# Fitting a minibinder to the surface of ClpP

The surface this binder covers is largely helical, with exposed leucines, alanines and a phenylalanine bordered by polar and charged side chains and a short strand. It belongs to ClpP, the ATP-dependent Clp protease proteolytic subunit of Nitratidesulfovibrio vulgaris.

Target sequence: MPVPIVIESTGRAERAYDIYSRLLKDRIVLLGTPIDDQVASLICAQLLFLESENPEKEIHMYINSPGGSVTAGMAIYDTMQYINSPVSTLCMGQAASMGALLLAAGAPGLRFSLPHSRIMIHQPSGGFQGQATDIDIQAREVLRLKQSLNAIMSQHTGKPLEQVALDTERDYFMGPEEAQAYGLIDRVLTSRSEATDTISK

Starting binder, 85 residues: SDEEELEEVYEELKKVNKKFAEGLLNVLRIDSQKLAPEVAKEFFKEAYALVDDDNEDMKEMLELAVEFIDAYAKVFKGGKANVYW

Co-folded model of the target and the binder:
């Protein structure tokens, strides 16, 4: 599908943007797909670019993602924590797996969801082939990642690590109010007038 | 050498914007064989057109980012991380 073009009037001039470039001018970063290496590379580049433009100003990450590659998602997560700009998160549609982790990783107080979103957490998964030793090495790595992801989730939700480990043994689905009570988000927003602009200039 | 070119471009990028240079290096190092640095490179080329004409520092930063990604790929795509595979 072709990317829509929008026209912006700047007084006596007009300028054409693809819709994503226009949103980027408003510091809006869209994560609207499964997470793979290409998506992560793009998102990280956008975060670094926006930080360079104004390191103090909020970046708005909109999330509608089923998750995906753990290593790709961790690149986004680490970059979100690394940069000086606070990154707000807003779930619209779904935030599952790595998408839920990134939702919860938003700046404290700036983690939101629209009212009819679905949020889901679970443990990482994978398939392995090879000689027995290779399979063992790979399985140990997945278990290490599982522990790291649970610790990150515990940090951002305030839930005890042992509770997060139990809850993520299987798919754990939440509506937005349940996700708020769990500590994944700070607030459910029903309209733009409910959004608080707490970051000025 | 490709390593010398990489170091030179990185030093030039740091002179323009040290935090951006360090952040970009971190992103490229996370898993250089799995991340798709061509996507980041194409984004920075497009972002050049989004920057105001009089913001010379940002324009230079974006040009050097593209050069740095290319130089990085020469060293690590044909180089040291892949020798034992």
């Amino acid at each position: 599908m072709p990317v829509p073009i929008v026209i912006e009037s700047t007084g006596r001039a007009e300028r054409a943007y693809d819709i994503y470039s226009r949103l980027l001018k408003d510091r809006i970063v869209l994560l609207g797909t499964p997470i793979d290496d290409q998506v992560a590379s793009l998102i990280c580049a956008q975060l670094l670019f926006l930080e360079s433009e104004n390191p103090e100003k909020e970046i708005h990450m909109y999330i509608n993602s089923p998750g995906g590659s753990v290593t790709a998602g961790m690149a986004i997560y680490d970059t979100m924590q690394y940069i000086n700009s606070p990154v707000s998160t807003l779930c619209m549609g779904q935030a599952a797996s790595m998408g839920a982790l990134l939702l919860a990783a938003g700046a404290p107080g700036l983690r939101f969801s629209l009212p009819h979103s679905r949020i889901m957490i679970h443990q990482p998964s994978g398939g392995f082939q090879g000689q027995a030793t290779d399979i063992d090495i790979q399985a140990r790595e997945v278990l290490r990642l599982k522990q790291s992801l649970n610790a990150i989730m515990s940090q951002h939700t305030g839930k005890p690590l042992e509770q997060v480990a139990l809850d993520t043994e299987r798919d754990y689905f939440m509506g937005p109010e349940e996700a708020q009570a769990y500590g994944l988000i700070d607030r459910v927003l029903t309209s733009r007038s409910e959004a608080t602009d707490t970051i000025s200039k | 050498s490709d390593e010398e070119e990489l170091e030179e471009v990185y030093e030039e990028l740091k002179k323009v914007n040290k935090k951006f240079a360090e952040g970009l290096l971190n992103v490229l190092r996370i898993d250089s064989q799995k991340l798709a640095p061509e996507v980041a490179k194409e984004f920075f080329k497009e972002a050049y057109a989004l920057v105001d004409d009089d913001n010379e520092d940002m324009k230079e930063m974006l040009e050097l980012a593209v050069e740095f990604i290319d130089a990085y790929a020469k060293v690590f795509k044909g180089g040291k991380a892949n020798v034992y595979w």

Every verdict on binding here is a prediction drawn from a modelled interface, with structures and outcomes alike computed rather than measured. Each variant applies swaps to the parent, the best binder so far.

## Helix 3 and its surroundings

Problem: What does Lys34Tyr do in the loop before the binder's helix 3?

Solution: It is predicted to be neutral, and the parent stays. Lysine grazes target Asp37, whereas tyrosine rests against target Thr71. Neighboring binder residues also pick up contacts, so a longer list of contacts need not mean a better design.

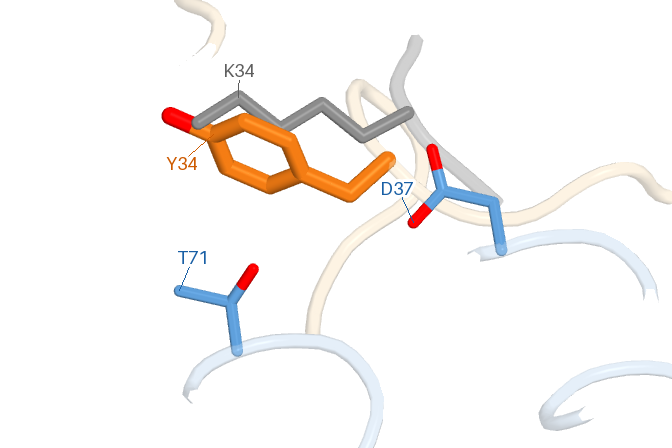
Lys34Tyr near target Asp37 and Thr71, with the old side chain gray, the new one orange and target residues blue. The close-ups each come from a single predicted structure, whose polar contacts are dashed; the text follows the consensus of the predictions, so the two can differ.

Problem: How does Leu50Glu/Met58Lys, in helices 3 and 4, fare?

Solution: Computed binding goes down. Binder Leu50 lies against target Tyr17 and Ser21, and Met58 against target Phe49, Ser52 and Glu53. In a shifted pose, their replacements form salt bridges with target Arg15 and Glu53, respectively. Exposed charge pairs compete with water and may not repay the lost packing.

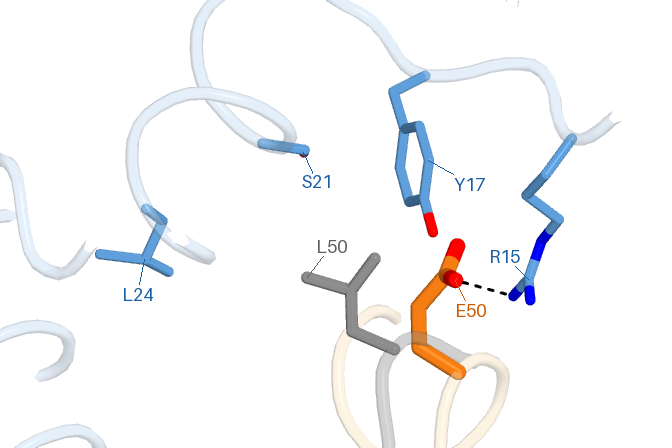
Leu50Glu beside target Arg15, Tyr17, Ser21 and Leu24.

Problem: What follows from Lys19Thr/Leu35Ile/Phe43Ser, across helices 2 and 3?

Solution: The variant is predicted to be severely damaging, and no reliable pose emerges. The parent's Phe43 nestles among target Leu24, Leu42, Ala45, Gln46 and Phe49. Small, polar serine probably cannot fill that space, though the other swaps may contribute.

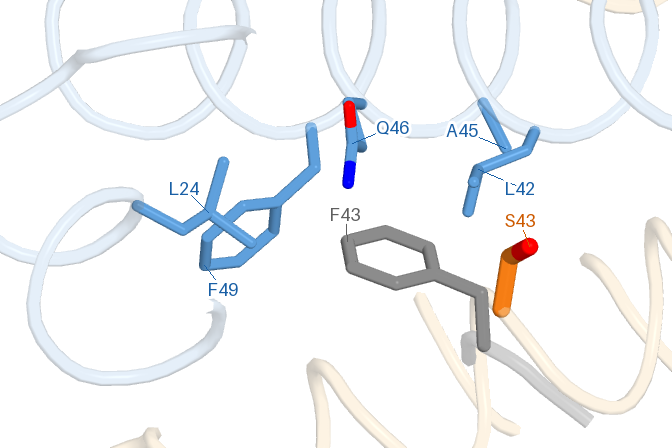
Phe43Ser with target Leu24, Leu42, Ala45, Gln46 and Phe49.

Problem: And Lys34His/Phe43Leu/Met58Gln?

Solution: The modelled interaction gets weaker. Binder Leu43 remains hydrophobic but no longer reaches target Leu24 or Phe49. Gln58 hydrogen-bonds to target Ser52 and Glu53 while also leaving Phe49, and His34 meets target Thr71. Uncovering the target's phenylalanine is a plausible cost.

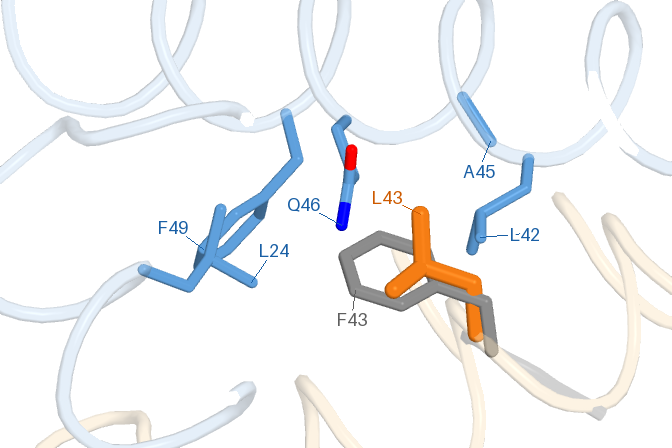
Phe43Leu among target Leu24, Leu42, Ala45, Gln46 and Phe49.

Problem: What should we expect of Leu50Ala/Met58Pro?

Solution: It is computed to be strongly unfavorable. Ala50 makes a backbone hydrogen bond to target Arg15 but gives up leucine's packing, and Pro58 has no lasting contact. Binder Ala47 and Val51 also lose target Phe49. Proline, lacking a backbone hydrogen-bond donor, may additionally disturb helix 4.

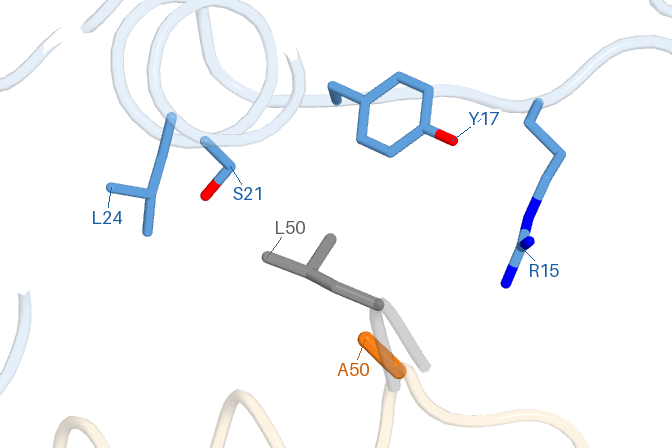
Leu50Ala beside target Arg15, Tyr17, Ser21 and Leu24.

Problem: How does Pro37Asn/Leu50Val, within helix 3, compare?

Solution: It is predicted to be deleterious. Binder position 37 only brushes target Ser41 either way. Val50 keeps target Tyr17 and bonds through its backbone to Arg15, but loses Ser21. The pose shifts, bringing binder Glu46 near target Asp18. Shorter reach and charge repulsion could both matter.

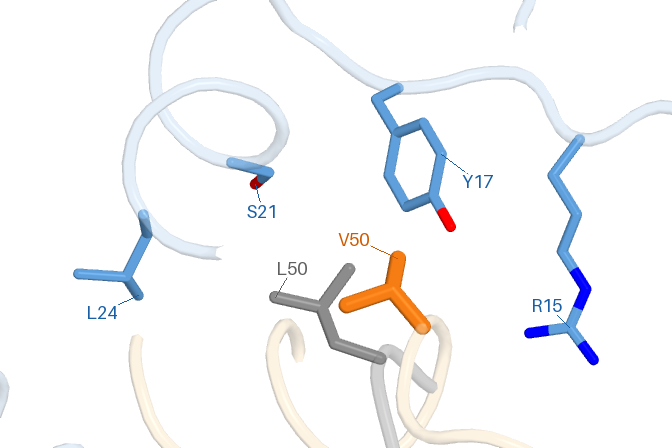
Leu50Val with target Arg15, Tyr17, Ser21 and Leu24.

## Helix 2 and the helical face

Problem: What happens with Lys19His, in helix 2?

Solution: Computed binding goes up, and this variant becomes the parent. Lysine merely skims target Glu51 and Asn84. Histidine hydrogen-bonds to target Glu51 and Tyr82 and leans on the tyrosine, while binder Gly23 adds a backbone bond to it. A compact polar ring seems to suit this spot by combining packing with hydrogen bonding.

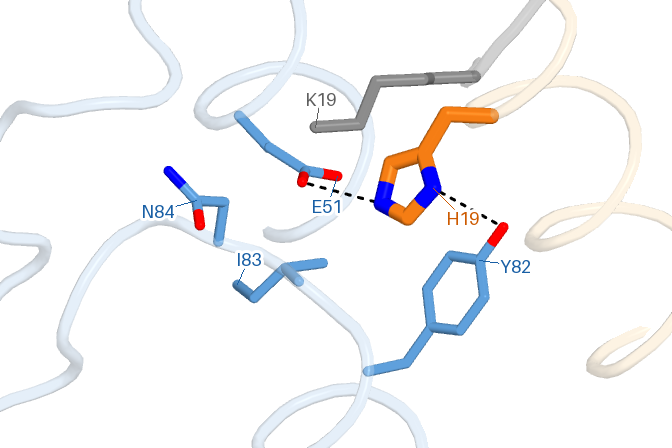
Lys19His near target Glu51, Tyr82, Ile83 and Asn84.

Problem: Where does Ile30Met/Leu35Lys, flanking the loop after helix 2, take us?

Solution: The pair is predicted to be advantageous, and both swaps carry forward. Met30 sits on target Ala75 as isoleucine does, while position 35 trades a faint touch on target Gln38 for one on Asp37. The pose shifts, but these contacts do not explain the gain.

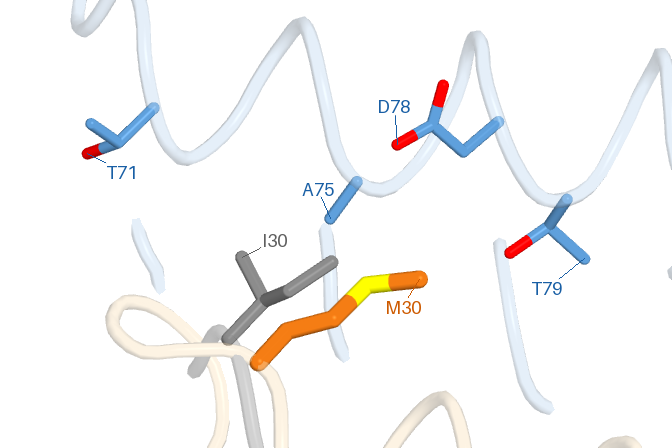
Ile30Met with target Thr71, Ala75, Asp78 and Thr79.

Problem: What about His19Phe/Phe44Ser/Leu50Val?

Solution: Computed binding falls sharply, leaving the binder's placement uncertain. Phenylalanine cannot make histidine's side-chain hydrogen bonds, serine removes a ring from against target Ala45, and valine shortens the side chain facing target Tyr17 and Ser21. Any of these could contribute.

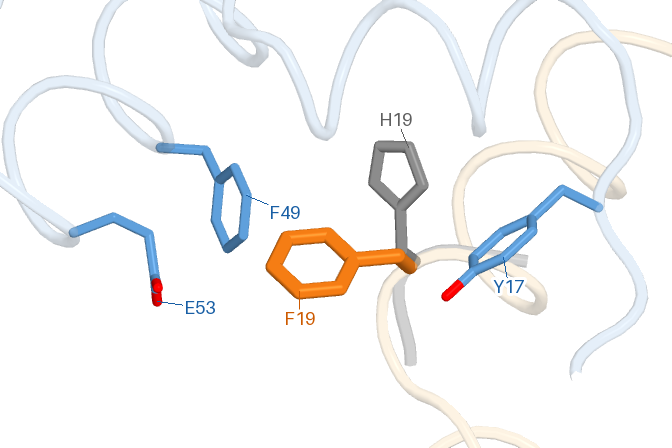
His19Phe, with the old binder laid onto the new pose, near target Tyr17, Phe49 and Glu53.

Problem: What does Val51Arg do, in the loop after helix 3?

Solution: It is computed to be unfavorable. Valine's contact with target Phe49 gives way to a salt bridge with target Glu53. Binder Asp52 also pairs with target Lys25, but Leu50 loses target Ser21. This lone swap suggests that nonpolar cover is worth more here than charge pairing.

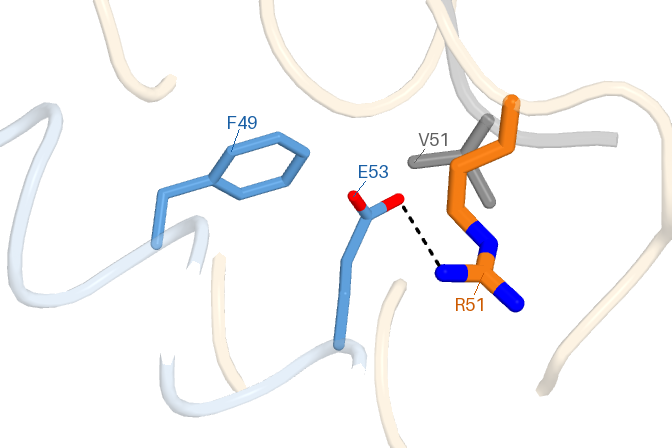
Val51Arg beside target Phe49 and Glu53.

Problem: How does His19Asn/Gly23Val/Leu62Tyr turn out?

Solution: The modelled interaction gets far weaker, with no trustworthy pose. In the parent, His19 and Gly23 engage target Tyr82, while Leu62 in helix 4 touches target Phe49. Added bulk at binder positions 23 and 62 might crowd both sites, but the causes cannot be separated.

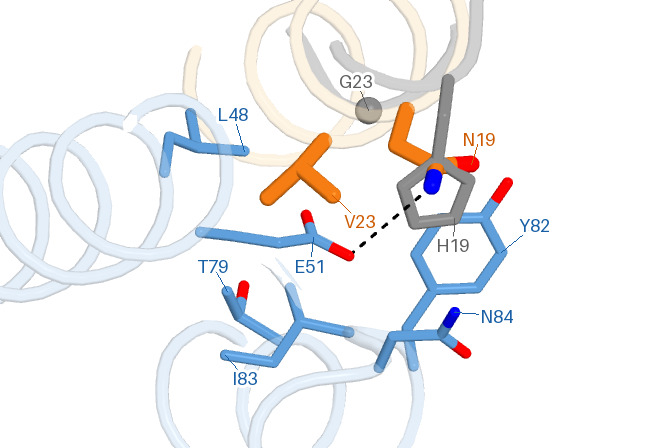
His19Asn/Gly23Val among target Leu48, Glu51, Thr79, Tyr82, Ile83 and Asn84.

Problem: What comes of Ala49Glu/Asn82Ser, in helix 3 and the binder's tail?

Solution: It is predicted to be damaging. Binder position 49 keeps its backbone bond to target Arg15, and binder position 82 remains without a steady partner. Elsewhere, His19 loses its hydrogen bonds to target Glu51 and Tyr82. That may be the cost, though the local contacts do not show why it happens.

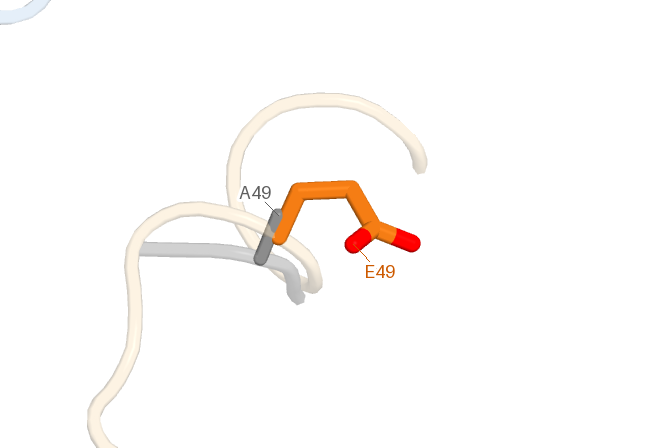
Ala49Glu, with no target residue close enough to draw.

Problem: What if His19Lys restores the starting residue?

Solution: The swap is predicted to be tolerated, with little change, and the parent keeps histidine. Lys19 only grazes target Asn84, but binder Asn26 now hydrogen-bonds to target Tyr82, and binder Phe20 and Val27 gain packing. These may compensate, so histidine's advantage appears to depend on context.

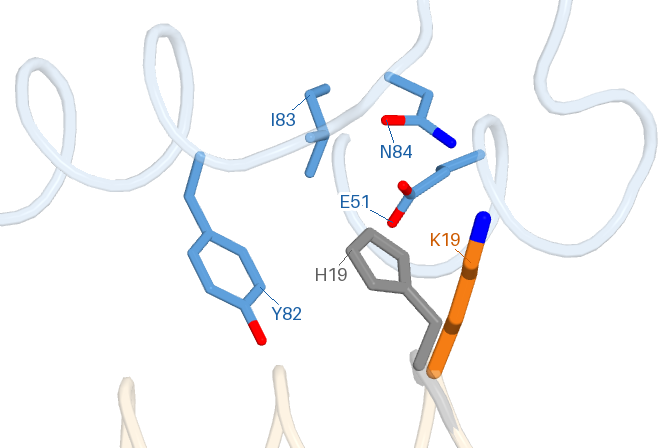
His19Lys near target Glu51, Tyr82, Ile83 and Asn84.

## The loops and the adjoining helices

Problem: What is the effect of Ser32Tyr, in the loop after helix 2?

Solution: Computed binding holds about level, and the swap is not kept. Serine has no steady partner, whereas tyrosine reaches target Thr71. As at binder position 34, placing a ring against this threonine brings no clear benefit.

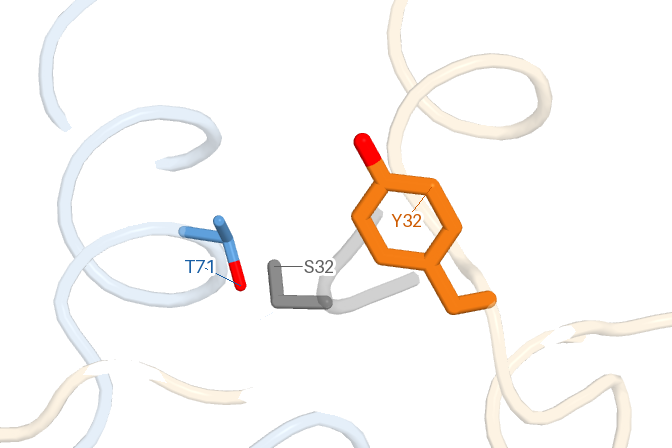
Ser32Tyr beside target Thr71, with the old binder laid onto the new pose.

Problem: How does Leu24Val/Phe43Gln/Phe44Lys fare?

Solution: It is predicted to be highly deleterious, and the binder cannot be placed reliably. The parent's Leu24 hardly meets target Leu48, but both phenylalanines cover target Ala45. Putting polar and charged groups against this largely nonpolar patch is the likelier problem.

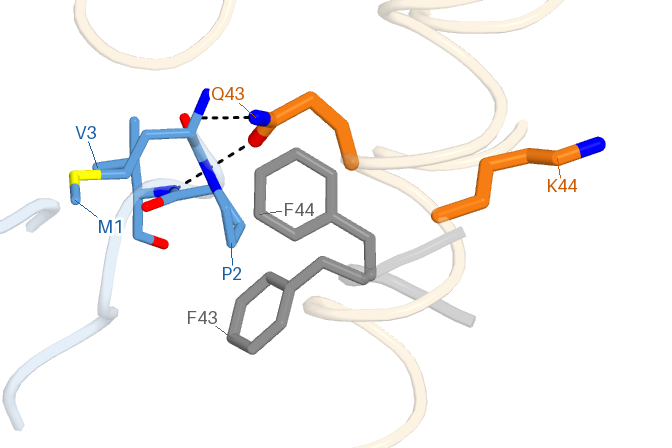
Phe43Gln/Phe44Lys, with the old binder laid onto the new pose, near target Met1, Pro2 and Val3.

Problem: What do the loop swaps Asp31Met/Gln33Asn/Asp54Glu bring?

Solution: Together they are predicted to be beneficial, giving a new parent. None of the old residues holds a steady contact. Now Met31 lies against target Asp37 and Ser41, Asn33 adds packing and a backbone bond to Asp37, and binder Ser32 hydrogen-bonds there too. Met30 also reaches target Met74, while binder Glu54 stays unengaged. Removing a negative charge may let the loop settle around the target's aspartate, although no swap is isolated.

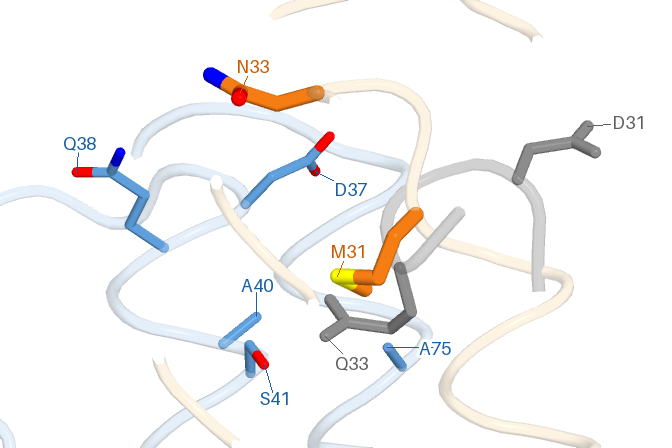
Asp31Met/Gln33Asn with target Asp37, Gln38, Ala40, Ser41 and Ala75.

Problem: What happens with His19Lys/Phe43Tyr/Ala49Glu?

Solution: Computed binding drops steeply. Lys19 forms a salt bridge with target Glu51, and Tyr43 retains phenylalanine's neighbors. However, binder positions 23, 32 and 49 lose backbone bonds to target Tyr82, Asp37 and Arg15, respectively. Burying tyrosine's hydroxyl may be costly, but Ala49Glu also appears in an earlier unfavorable variant, so the cause remains open.

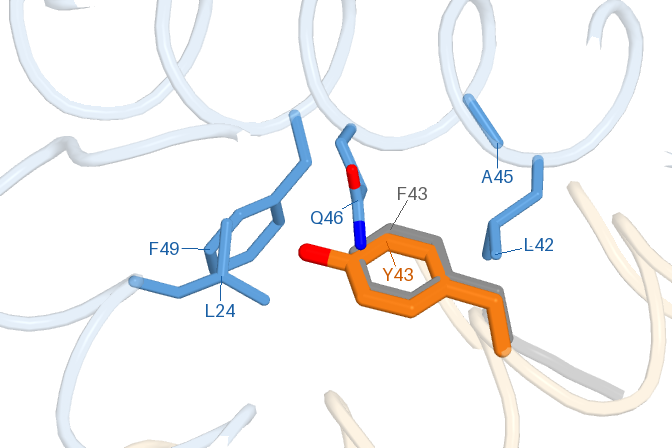
Phe43Tyr among target Leu24, Leu42, Ala45, Gln46 and Phe49.

Problem: What of Gly23Tyr/Val83Tyr, in helix 2 and the tail?

Solution: The pair is computed to be unfavorable. Tyr23 contacts target Leu48, Tyr82 and Ile83, but binder His19 loses its hydrogen bonds. In the parent, Val83 pairs backbones with target Val70 and nestles against Val70, Val142 and Leu145; tyrosine instead meets target Asp37 and Ser69. The large rings seem to displace better arrangements.

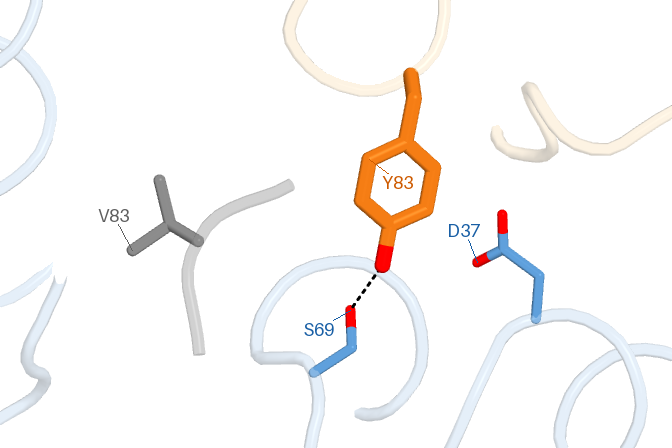
Val83Tyr near target Asp37 and Ser69, with the old binder laid onto the new pose.

Problem: How does Met30Ser/Asn33Lys/Met58Ile compare?

Solution: The modelled interaction gets slightly weaker. Ser30 loses target Met74 and scarcely reaches Ala75, while Lys33 only brushes target Asp37. Ile58 keeps target Glu53 but leaves Phe49 and Ser52. Looser packing fits the decline, though the penalty is small for such widespread losses.

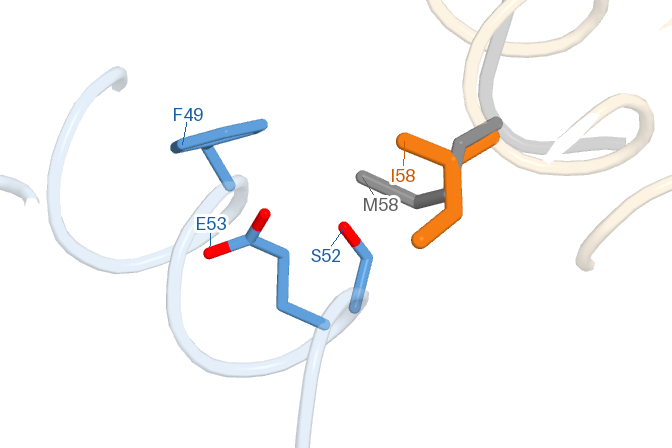
Met58Ile beside target Phe49, Ser52 and Glu53.

## The whole interface

The best design carries Lys19His/Ile30Met/Asp31Met/Gln33Asn/Leu35Lys/Asp54Glu. Its computed binding is far better than that of the start, and its interface is predicted with confidence.

Final binder: SDEEELEEVYEELKKVNKHFAEGLLNVLRMMSNKKAPEVAKEFFKEAYALVDDENEDMKEMLELAVEFIDAYAKVFKGGKANVYW

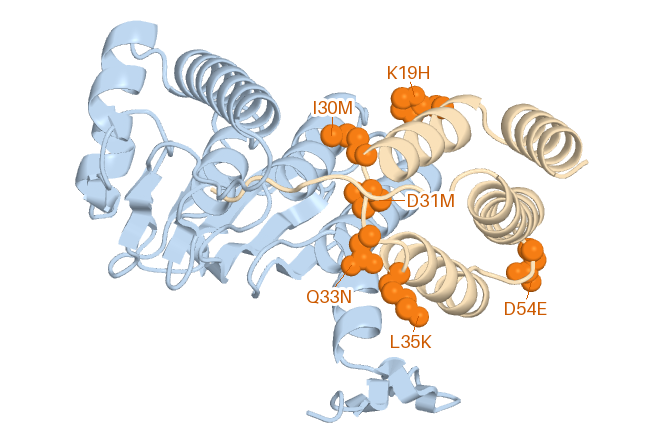
The final complex, with the target pale blue, the binder pale orange and side chains that differ from the start as orange spheres.

The predictions favor a nonpolar center. Binder Phe43 fills the patch formed by target Leu24, Leu42, Ala45 and Phe49, with binder Phe44 alongside. Leucine at binder position 50 spans target Tyr17 and Ser21, while binder Val51, Met58 and Leu62 cover target Phe49. Every variant altering these binder residues is computed to be less favorable, although only Val51 is swapped alone.

Around that center, the predictions favor side chains matched to mixed surfaces. Histidine at binder position 19 suits target Glu51 and Tyr82, though lysine can be tolerated, and glycine at 23 appears to leave it room. Methionines at binder positions 30 and 31 supply packing, while Ser32 and Asn33 offer hydrogen bonds to target Asp37. In the tail, Val83, Tyr84 and Trp85 combine backbone pairing with packing, though the two aromatic residues are never varied.

The modelled results argue against trading central packing for salt bridges, shrinking the central side chains or making them polar, putting proline into helix 4, and adding bulk at binder positions 23 and 83. They favor keeping the hydrophobic center intact while fitting helix 2 and the following loop more closely to the target.